Engineer: The target is the Rho-binding antiterminator from Cytophagales, possibly one domain of it: MSTDYTPIDCHFYDLLEAAATLRRRVDLQYFNDLRQLCLASGVIDTLLVRDKVEYMRLKSGEEIRLDHIIRLDDTPAPAYADFPDFSLGC

The starting minibinder is: HLKARLRAIDELLQNDPSFRDFSAKLYEGYTEKKFTKEDLETKRKFDIIRKTIEEAIKEAEKKGDKALAEMLRKMLKRAGYSPFALRRIIMYLN

Predicted complex (target, then binder):
Amino acid sequence: MSTDYTPIDCHFYDLLEAAATLRRRVDLQYFNDLRQLCLASGVIDTLLVRDKVEYMRLKSGEEIRLDHIIRLDDTPAPAYADFPDFSLGC
Amino acid sequence: HLKARLRAIDELLQNDPSFRDFSAKLYEGYTEKKFTKEDLETKRKFDIIRKTIEEAIKEAEKKGDKALAEMLRKMLKRAGYSPFALRRIIMYLN
């Protein structure tokens, strides 16, 4: 299968859903389609589904797969809980 | 025919801003005392959509997929009147 999408955790999805519904400005860390680490800030225009893959579209027009989101504001996505955070230390 | 109904509902939830606008009002603490005539109509449409999804979940359970049906029932309860969350459930049912 050329697209390997895994639906994200329901609680993390609820955070994205609330932000999109309220058109709240968010800070995102995510991997783009080239597997590059990206940061973005903006308002979520919508959440959408294409071919059983879930995306977020920002007001900028950028579309981000939900399973590529590492962190929403200060909340890491559970799938990326082990992602190194060199700024916090352990 | 149930899949066709779900596809039509999915398109409706995506294209009609009334659903998201209603959901935002609920997040902001609106109660039925503050609902406009349009809000009440939107709520009625949500209730029909939620019942259609319940029918689809019941059909999945009849086909023996009880684990999926149980998961989707929990998701439906959590979804409330959220067009984004209801579309997510429809994704699993297709």

Analyst: All structures and effects on binding here come from computation, not experiment.

Engineer: The first trial makes binder substitutions p.Phe84Lys and p.Asn94Glu. Phe84 hydrogen-bonds through its backbone to target Tyr13 and lies against Glu17, Ala20, Thr21, Thr46 and Leu47. Asn94 has no stable contact.

Analyst: Computed binding goes down sharply, with no reliable pose. Lysine's charge probably suits that partly hydrophobic patch poorly.

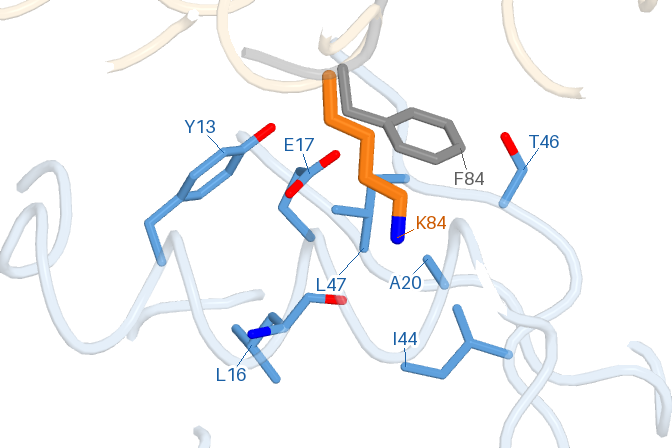
Position 84 in p.Phe84Lys near target Tyr13, Glu17 and Leu47, with the old side chain gray, the new orange and target residues blue. Only one of the repeated predictions is pictured each time, with dashes for its possible hydrogen bonds; a bond that most other predictions lack is treated as absent in the text.

Engineer: What about p.Tyr27Lys with p.Ala85Lys? Tyr27, in helix 2, hydrogen-bonds to target Glu17 and touches Ala18, Thr21 and Leu22. Ala85, in helix 5, grazes target Tyr13 and Glu17.

Analyst: The pair scores above the start and becomes the running best. Lys27 forms a salt bridge with target Glu17, and Lys85 with target Asp14. Positive charge seems to suit this acidic helix face, though either lysine could be responsible.

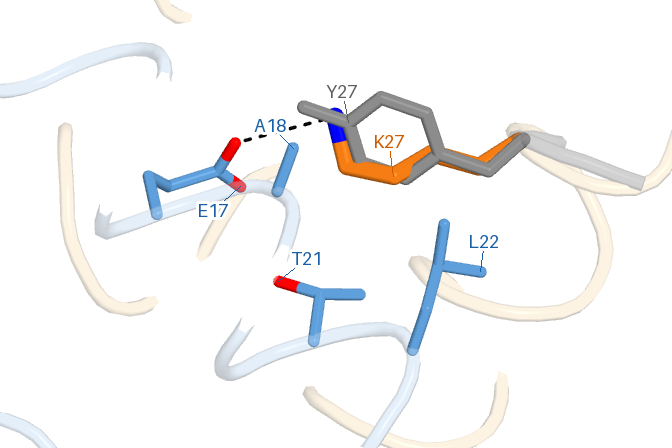
p.Tyr27Lys beside target Glu17, Thr21 and Leu22.

Engineer: Next, p.Lys85Val removes that Asp14 bridge, while p.Arg88Phe replaces an arginine that bonds to the target's Ile8 backbone, rests on Tyr13 and pairs with Glu54.

Analyst: This is computed to be strongly unfavorable, without a dependable pose. Neither hydrophobic replacement can form a salt bridge, a likely cause.

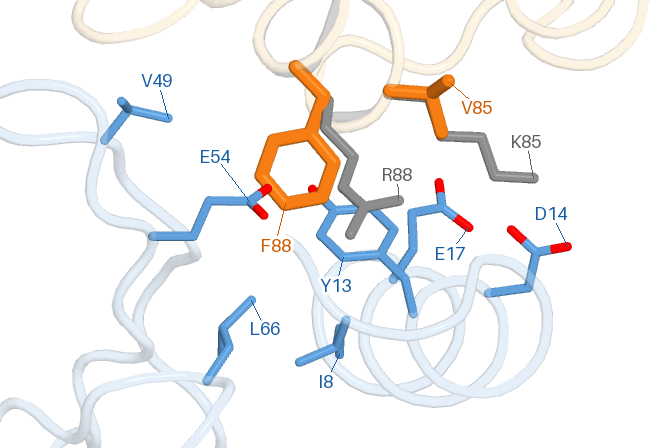
p.Arg88Phe and p.Lys85Val near target Tyr13, Asp14 and Glu54.

Engineer: And p.Arg88Tyr, at that same Glu54 partner, with p.Tyr92Ala, whose ring touches target Pro7?

Analyst: They score far below the running best, and placement is uncertain. Tyrosine lacks arginine's charge and alanine offers little packing surface; both may matter.

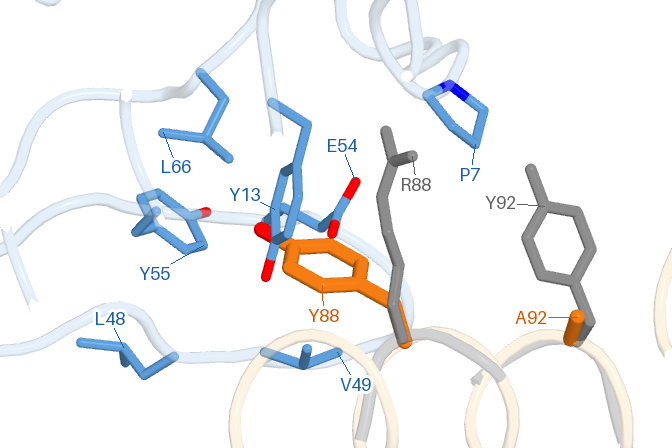
p.Arg88Tyr and p.Tyr92Ala near target Pro7, Tyr13 and Glu54.

Engineer: How do p.Phe84Ile and p.Lys85Asn fare, at the ring against target Leu47 and the bridge to Asp14?

Analyst: Computed binding goes down steeply, and the pose changes. Ile84 touches only target Tyr13 and Glu17; Asn85 meets target Cys10 and hydrogen-bonds to Asp14. These shorter side chains may not hold the original arrangement.

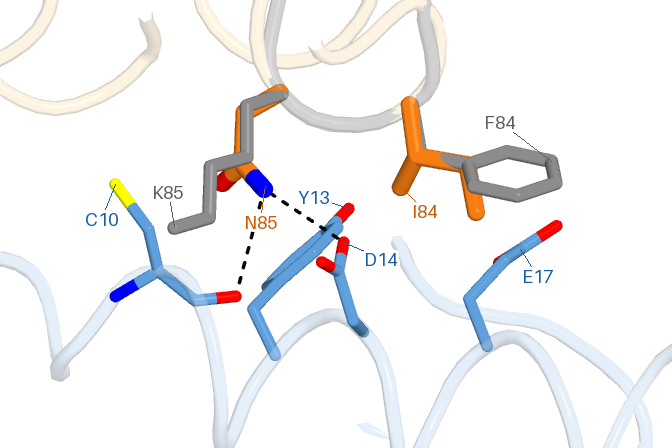
p.Phe84Ile and p.Lys85Asn with target Cys10, Tyr13, Asp14 and Glu17.

Engineer: Now p.Lys27Leu, at the bridge to target Glu17, and p.Phe84Tyr, adding a hydroxyl to the ring beside target Ala20 and Leu47.

Analyst: The combination is computed to be unfavorable. Tyr84 keeps most contacts, while Leu27 retains only target Thr21 and Leu22. Its missing charge may be the cost, although binder Lys85 now also bridges to Glu17.

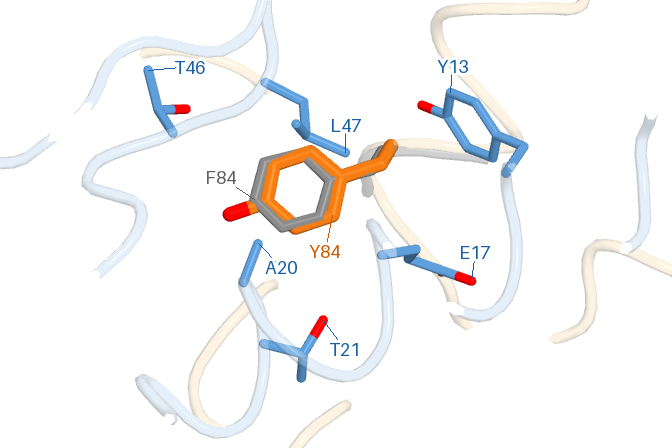
p.Phe84Tyr among target Tyr13, Glu17, Ala20 and Leu47.

Engineer: Consider p.Arg87Leu and p.Met91Gln. Arg87 skims the target's Leu47–Val49 strand; Met91 contacts target Pro7, Val49, Lys52 and Glu54.

Analyst: Computed binding is essentially unchanged, so the running best stands. Leu87 has no lasting contact, Gln91 keeps only target Val49, and several backbone hydrogen bonds disappear. The contacts don't explain this tolerance.

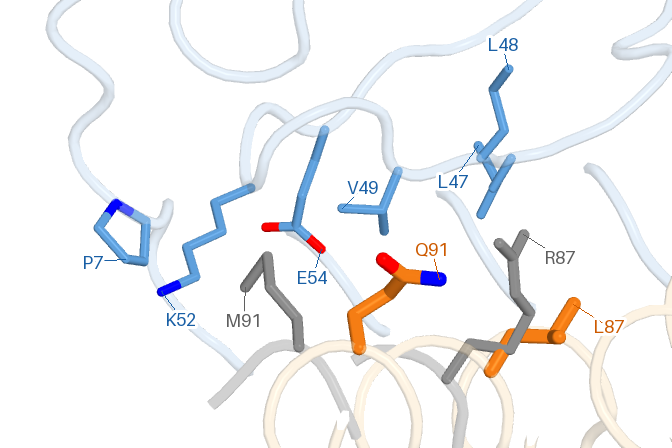
p.Met91Gln and p.Arg87Leu near target Pro7, Leu47 and Val49.

Engineer: What of p.Arg78Lys and p.Ser82Leu? Arg78 pairs with target Asp14, and Ser82, in a loop, hydrogen-bonds to target Glu17.

Analyst: They score far below the running best, with no trustworthy pose. Lysine preserves the charge, so I suspect leucine, which puts a nonpolar group beside a carboxylate, but the two aren't separated.

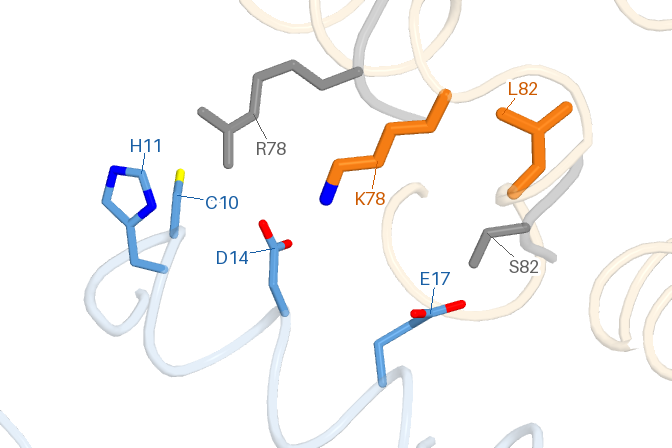
p.Arg78Lys and p.Ser82Leu near target Asp14 and Glu17.

Engineer: Then p.Leu72Ala, in helix 4 with no steady target contact, accompanies p.Phe84Tyr at the ring against target Leu47.

Analyst: Computed binding goes down heavily, and docking is unresolved. Tyr84 has docked before, so shrinking Leu72 may weaken the binder's own fold.

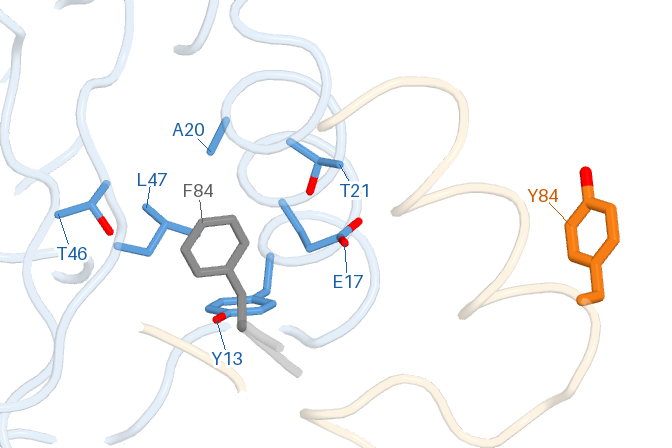
p.Phe84Tyr near target Tyr13, Ala20 and Leu47.

Engineer: Next, p.Phe84Ser removes that ring, alongside p.Arg20Trp. Arg20 bonds to the target backbone at Ala20, Ile44 and Asp45, near the like-charged Arg23.

Analyst: This scores below the running best. Trp20 lies on target Ala20 and Thr21 without those bonds. Ser84 hydrogen-bonds to target Tyr13 but packs only against Leu47. Either loss could contribute.

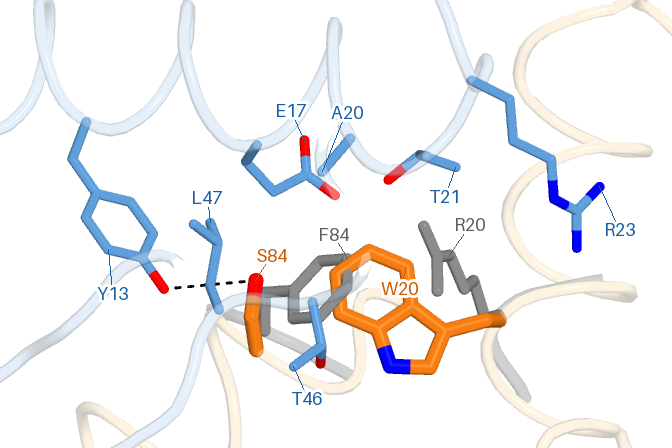
p.Arg20Trp and p.Phe84Ser with target Tyr13, Ala20, Thr21 and Leu47.

Engineer: And p.Ala24Ile, where alanine touches target Thr21, with p.Phe84Glu, where the ring meets target Glu17?

Analyst: That is computed to be highly unfavorable, leaving no convincing pose. Glu84 could repel target Glu17, and Ile24 could crowd Thr21.

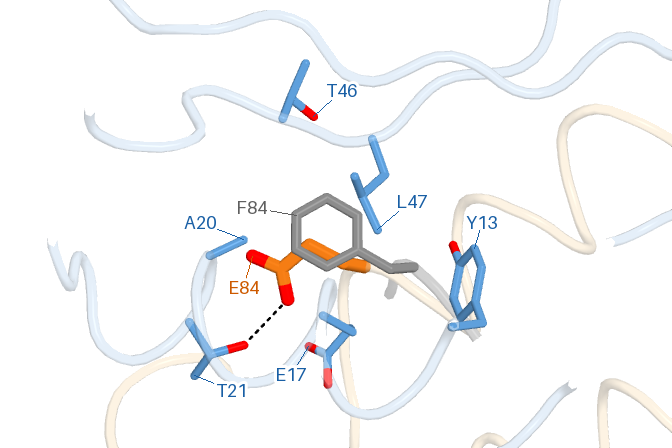
p.Phe84Glu near target Tyr13, Glu17 and Leu47.

Engineer: Now p.Phe84Tyr, at the same patch, comes with p.Asn94Gln. In the running best, Asn94's backbone hydrogen-bonds to target Lys52.

Analyst: Computed binding goes up, and both substitutions carry forward. Gln94 keeps that bond; Tyr84 preserves the ring's contacts and adds packing against target Tyr13. That may help, and it suggests the earlier Tyr84 setbacks came from its partners, but tyrosine's effect isn't isolated.

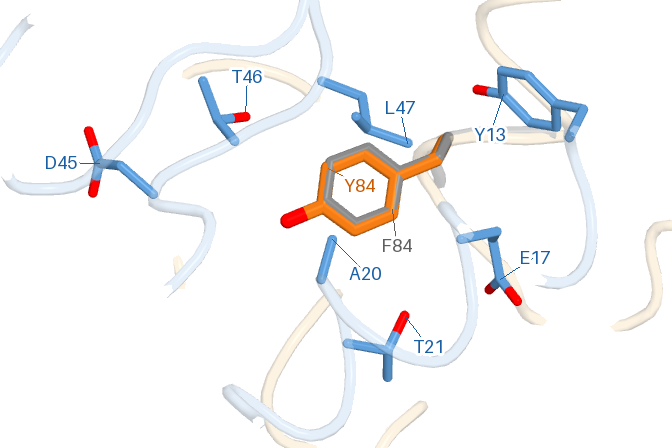
p.Phe84Tyr among target Tyr13, Glu17, Thr46 and Leu47.

Engineer: What about p.Met71Lys and p.Arg87Gln? Met71 has no stable target contact, and Arg87 only brushes the Leu47–Val49 strand.

Analyst: The pair is computed to be favorable and becomes the running best. Lys71 stays off the interface and Gln87 remains marginal, while binder Gln14 gains a hydrogen bond to target Thr46. The benefit may be indirect.

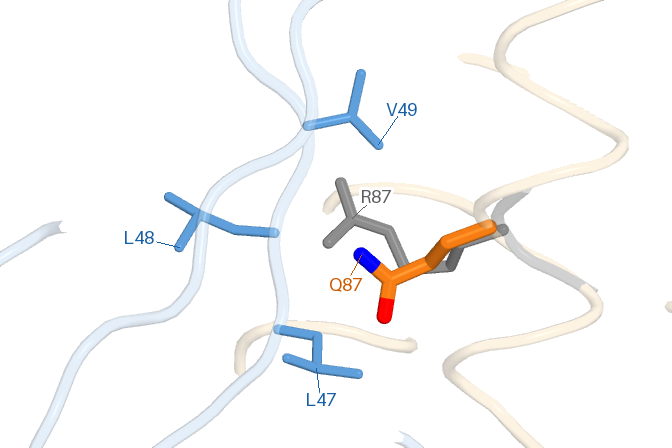
p.Arg87Gln beside target Leu47, Leu48 and Val49.

Engineer: Take p.Arg20Val and p.Tyr84Val. Arg20 now bonds to the backbone of target Thr21; Tyr84 covers target Glu17, Ala20, Thr46 and Leu47.

Analyst: They score far below the running best, with no settled pose. Valine probably reaches too little of either site.

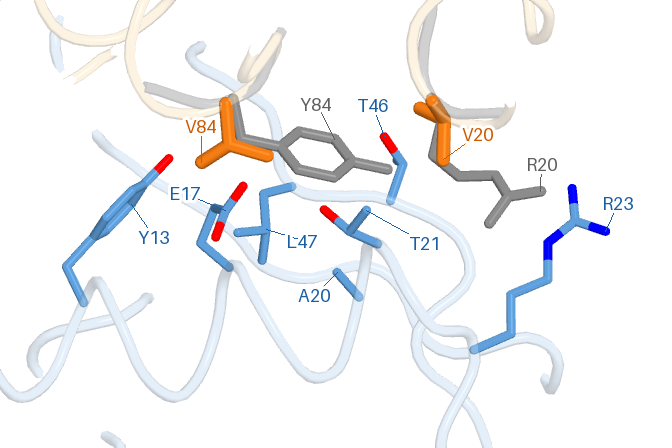
p.Tyr84Val and p.Arg20Val near target Glu17, Thr21 and Leu47.

Engineer: How about p.Lys27Arg, at the bridge to target Glu17, with p.Met91Gln, at the contact spanning target Pro7 to Glu54?

Analyst: Computed binding goes down markedly. Arg27 keeps lysine's contacts, Gln91 retains only target Val49, and binder Glu28 leaves target Leu22. Since Gln91 was tolerated earlier, the contacts don't account for so large a drop.

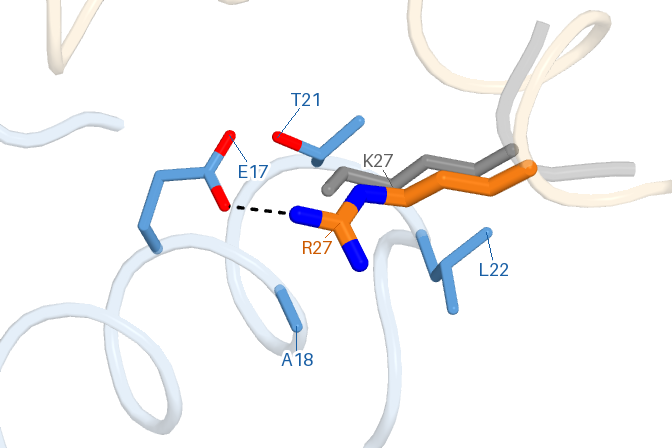
p.Lys27Arg beside target Glu17, Thr21 and Leu22.

Engineer: Then p.Arg78Ile and p.Arg88Met? Arg78 now just grazes target Asp14, while Arg88 still engages target Ile8, Tyr13 and Glu54.

Analyst: This is computed to be very unfavorable, and no pose is secure. Methionine has length but no charge for target Glu54, a plausible cause shared by every replacement of Arg88.

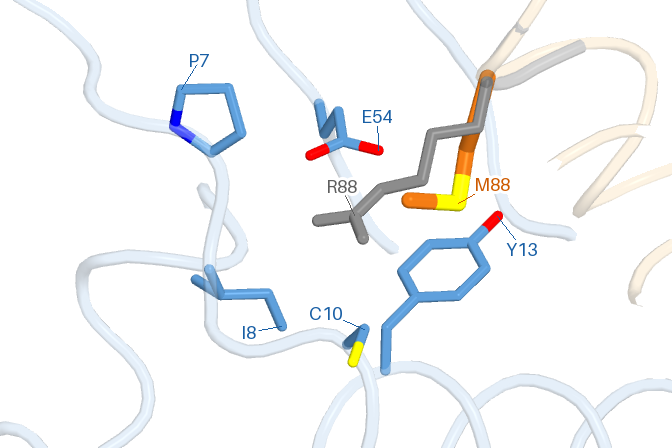
p.Arg88Met near target Ile8, Tyr13 and Glu54.

Engineer: And p.Lys27Leu, at the Glu17 bridge, with p.Phe35Leu, a loop position without steady target contact?

Analyst: They score below the running best. Leu35 stays off the interface, and binder Gln14 gains a bond to the backbone of target Leu47. Leu27 again loses target Glu17 and Ala18, the likelier explanation.

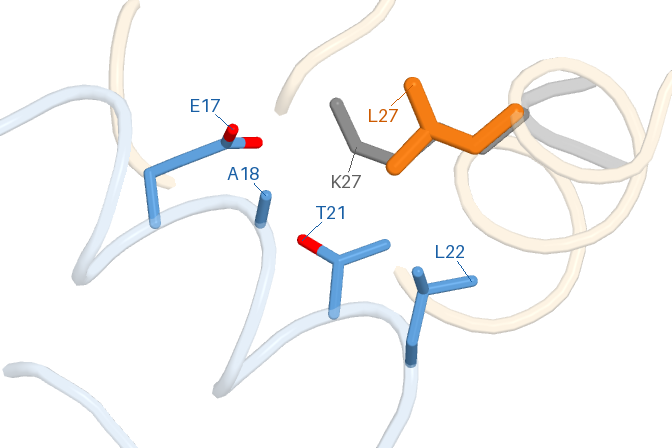
p.Lys27Leu beside target Glu17, Ala18 and Leu22.

Engineer: Which design is best overall?

Analyst: The one carrying p.Tyr27Lys, p.Met71Lys, p.Phe84Tyr, p.Ala85Lys, p.Arg87Gln and p.Asn94Gln. It scores far above the start, with a confidently predicted interface: HLKARLRAIDELLQNDPSFRDFSAKLKEGYTEKKFTKEDLETKRKFDIIRKTIEEAIKEAEKKGDKALAEKLRKMLKRAGYSPYKLQRIIMYLQ

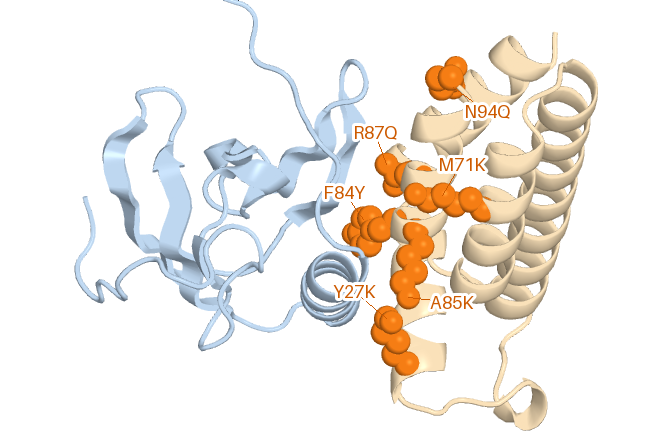
The final complex, with the target pale blue, the binder pale orange and substituted side chains as orange spheres.

Engineer: What does this target want from a binder?

Analyst: The predictions favor positive charges facing its acidic residues: binder Lys27 at target Glu17, Lys85 at Asp14 and Arg88 at Glu54. They favor an aromatic ring at binder position 84, tyrosine in the best design, over target Ala20, Thr46 and Leu47. Binder Arg20 and Ser82 supply hydrogen bonds, Ala24 fits against target Thr21, and Met91 and Tyr92 cover target Pro7.

With the caveat that every substitution came paired, the predictions argue against uncharged replacements at binder positions 27, 85 and 88, small, branched or charged residues at 84, and leucine at 82. Even keeping a charge, as with Arg27, or editing away from the interface, as with Ala72, can accompany a large predicted loss.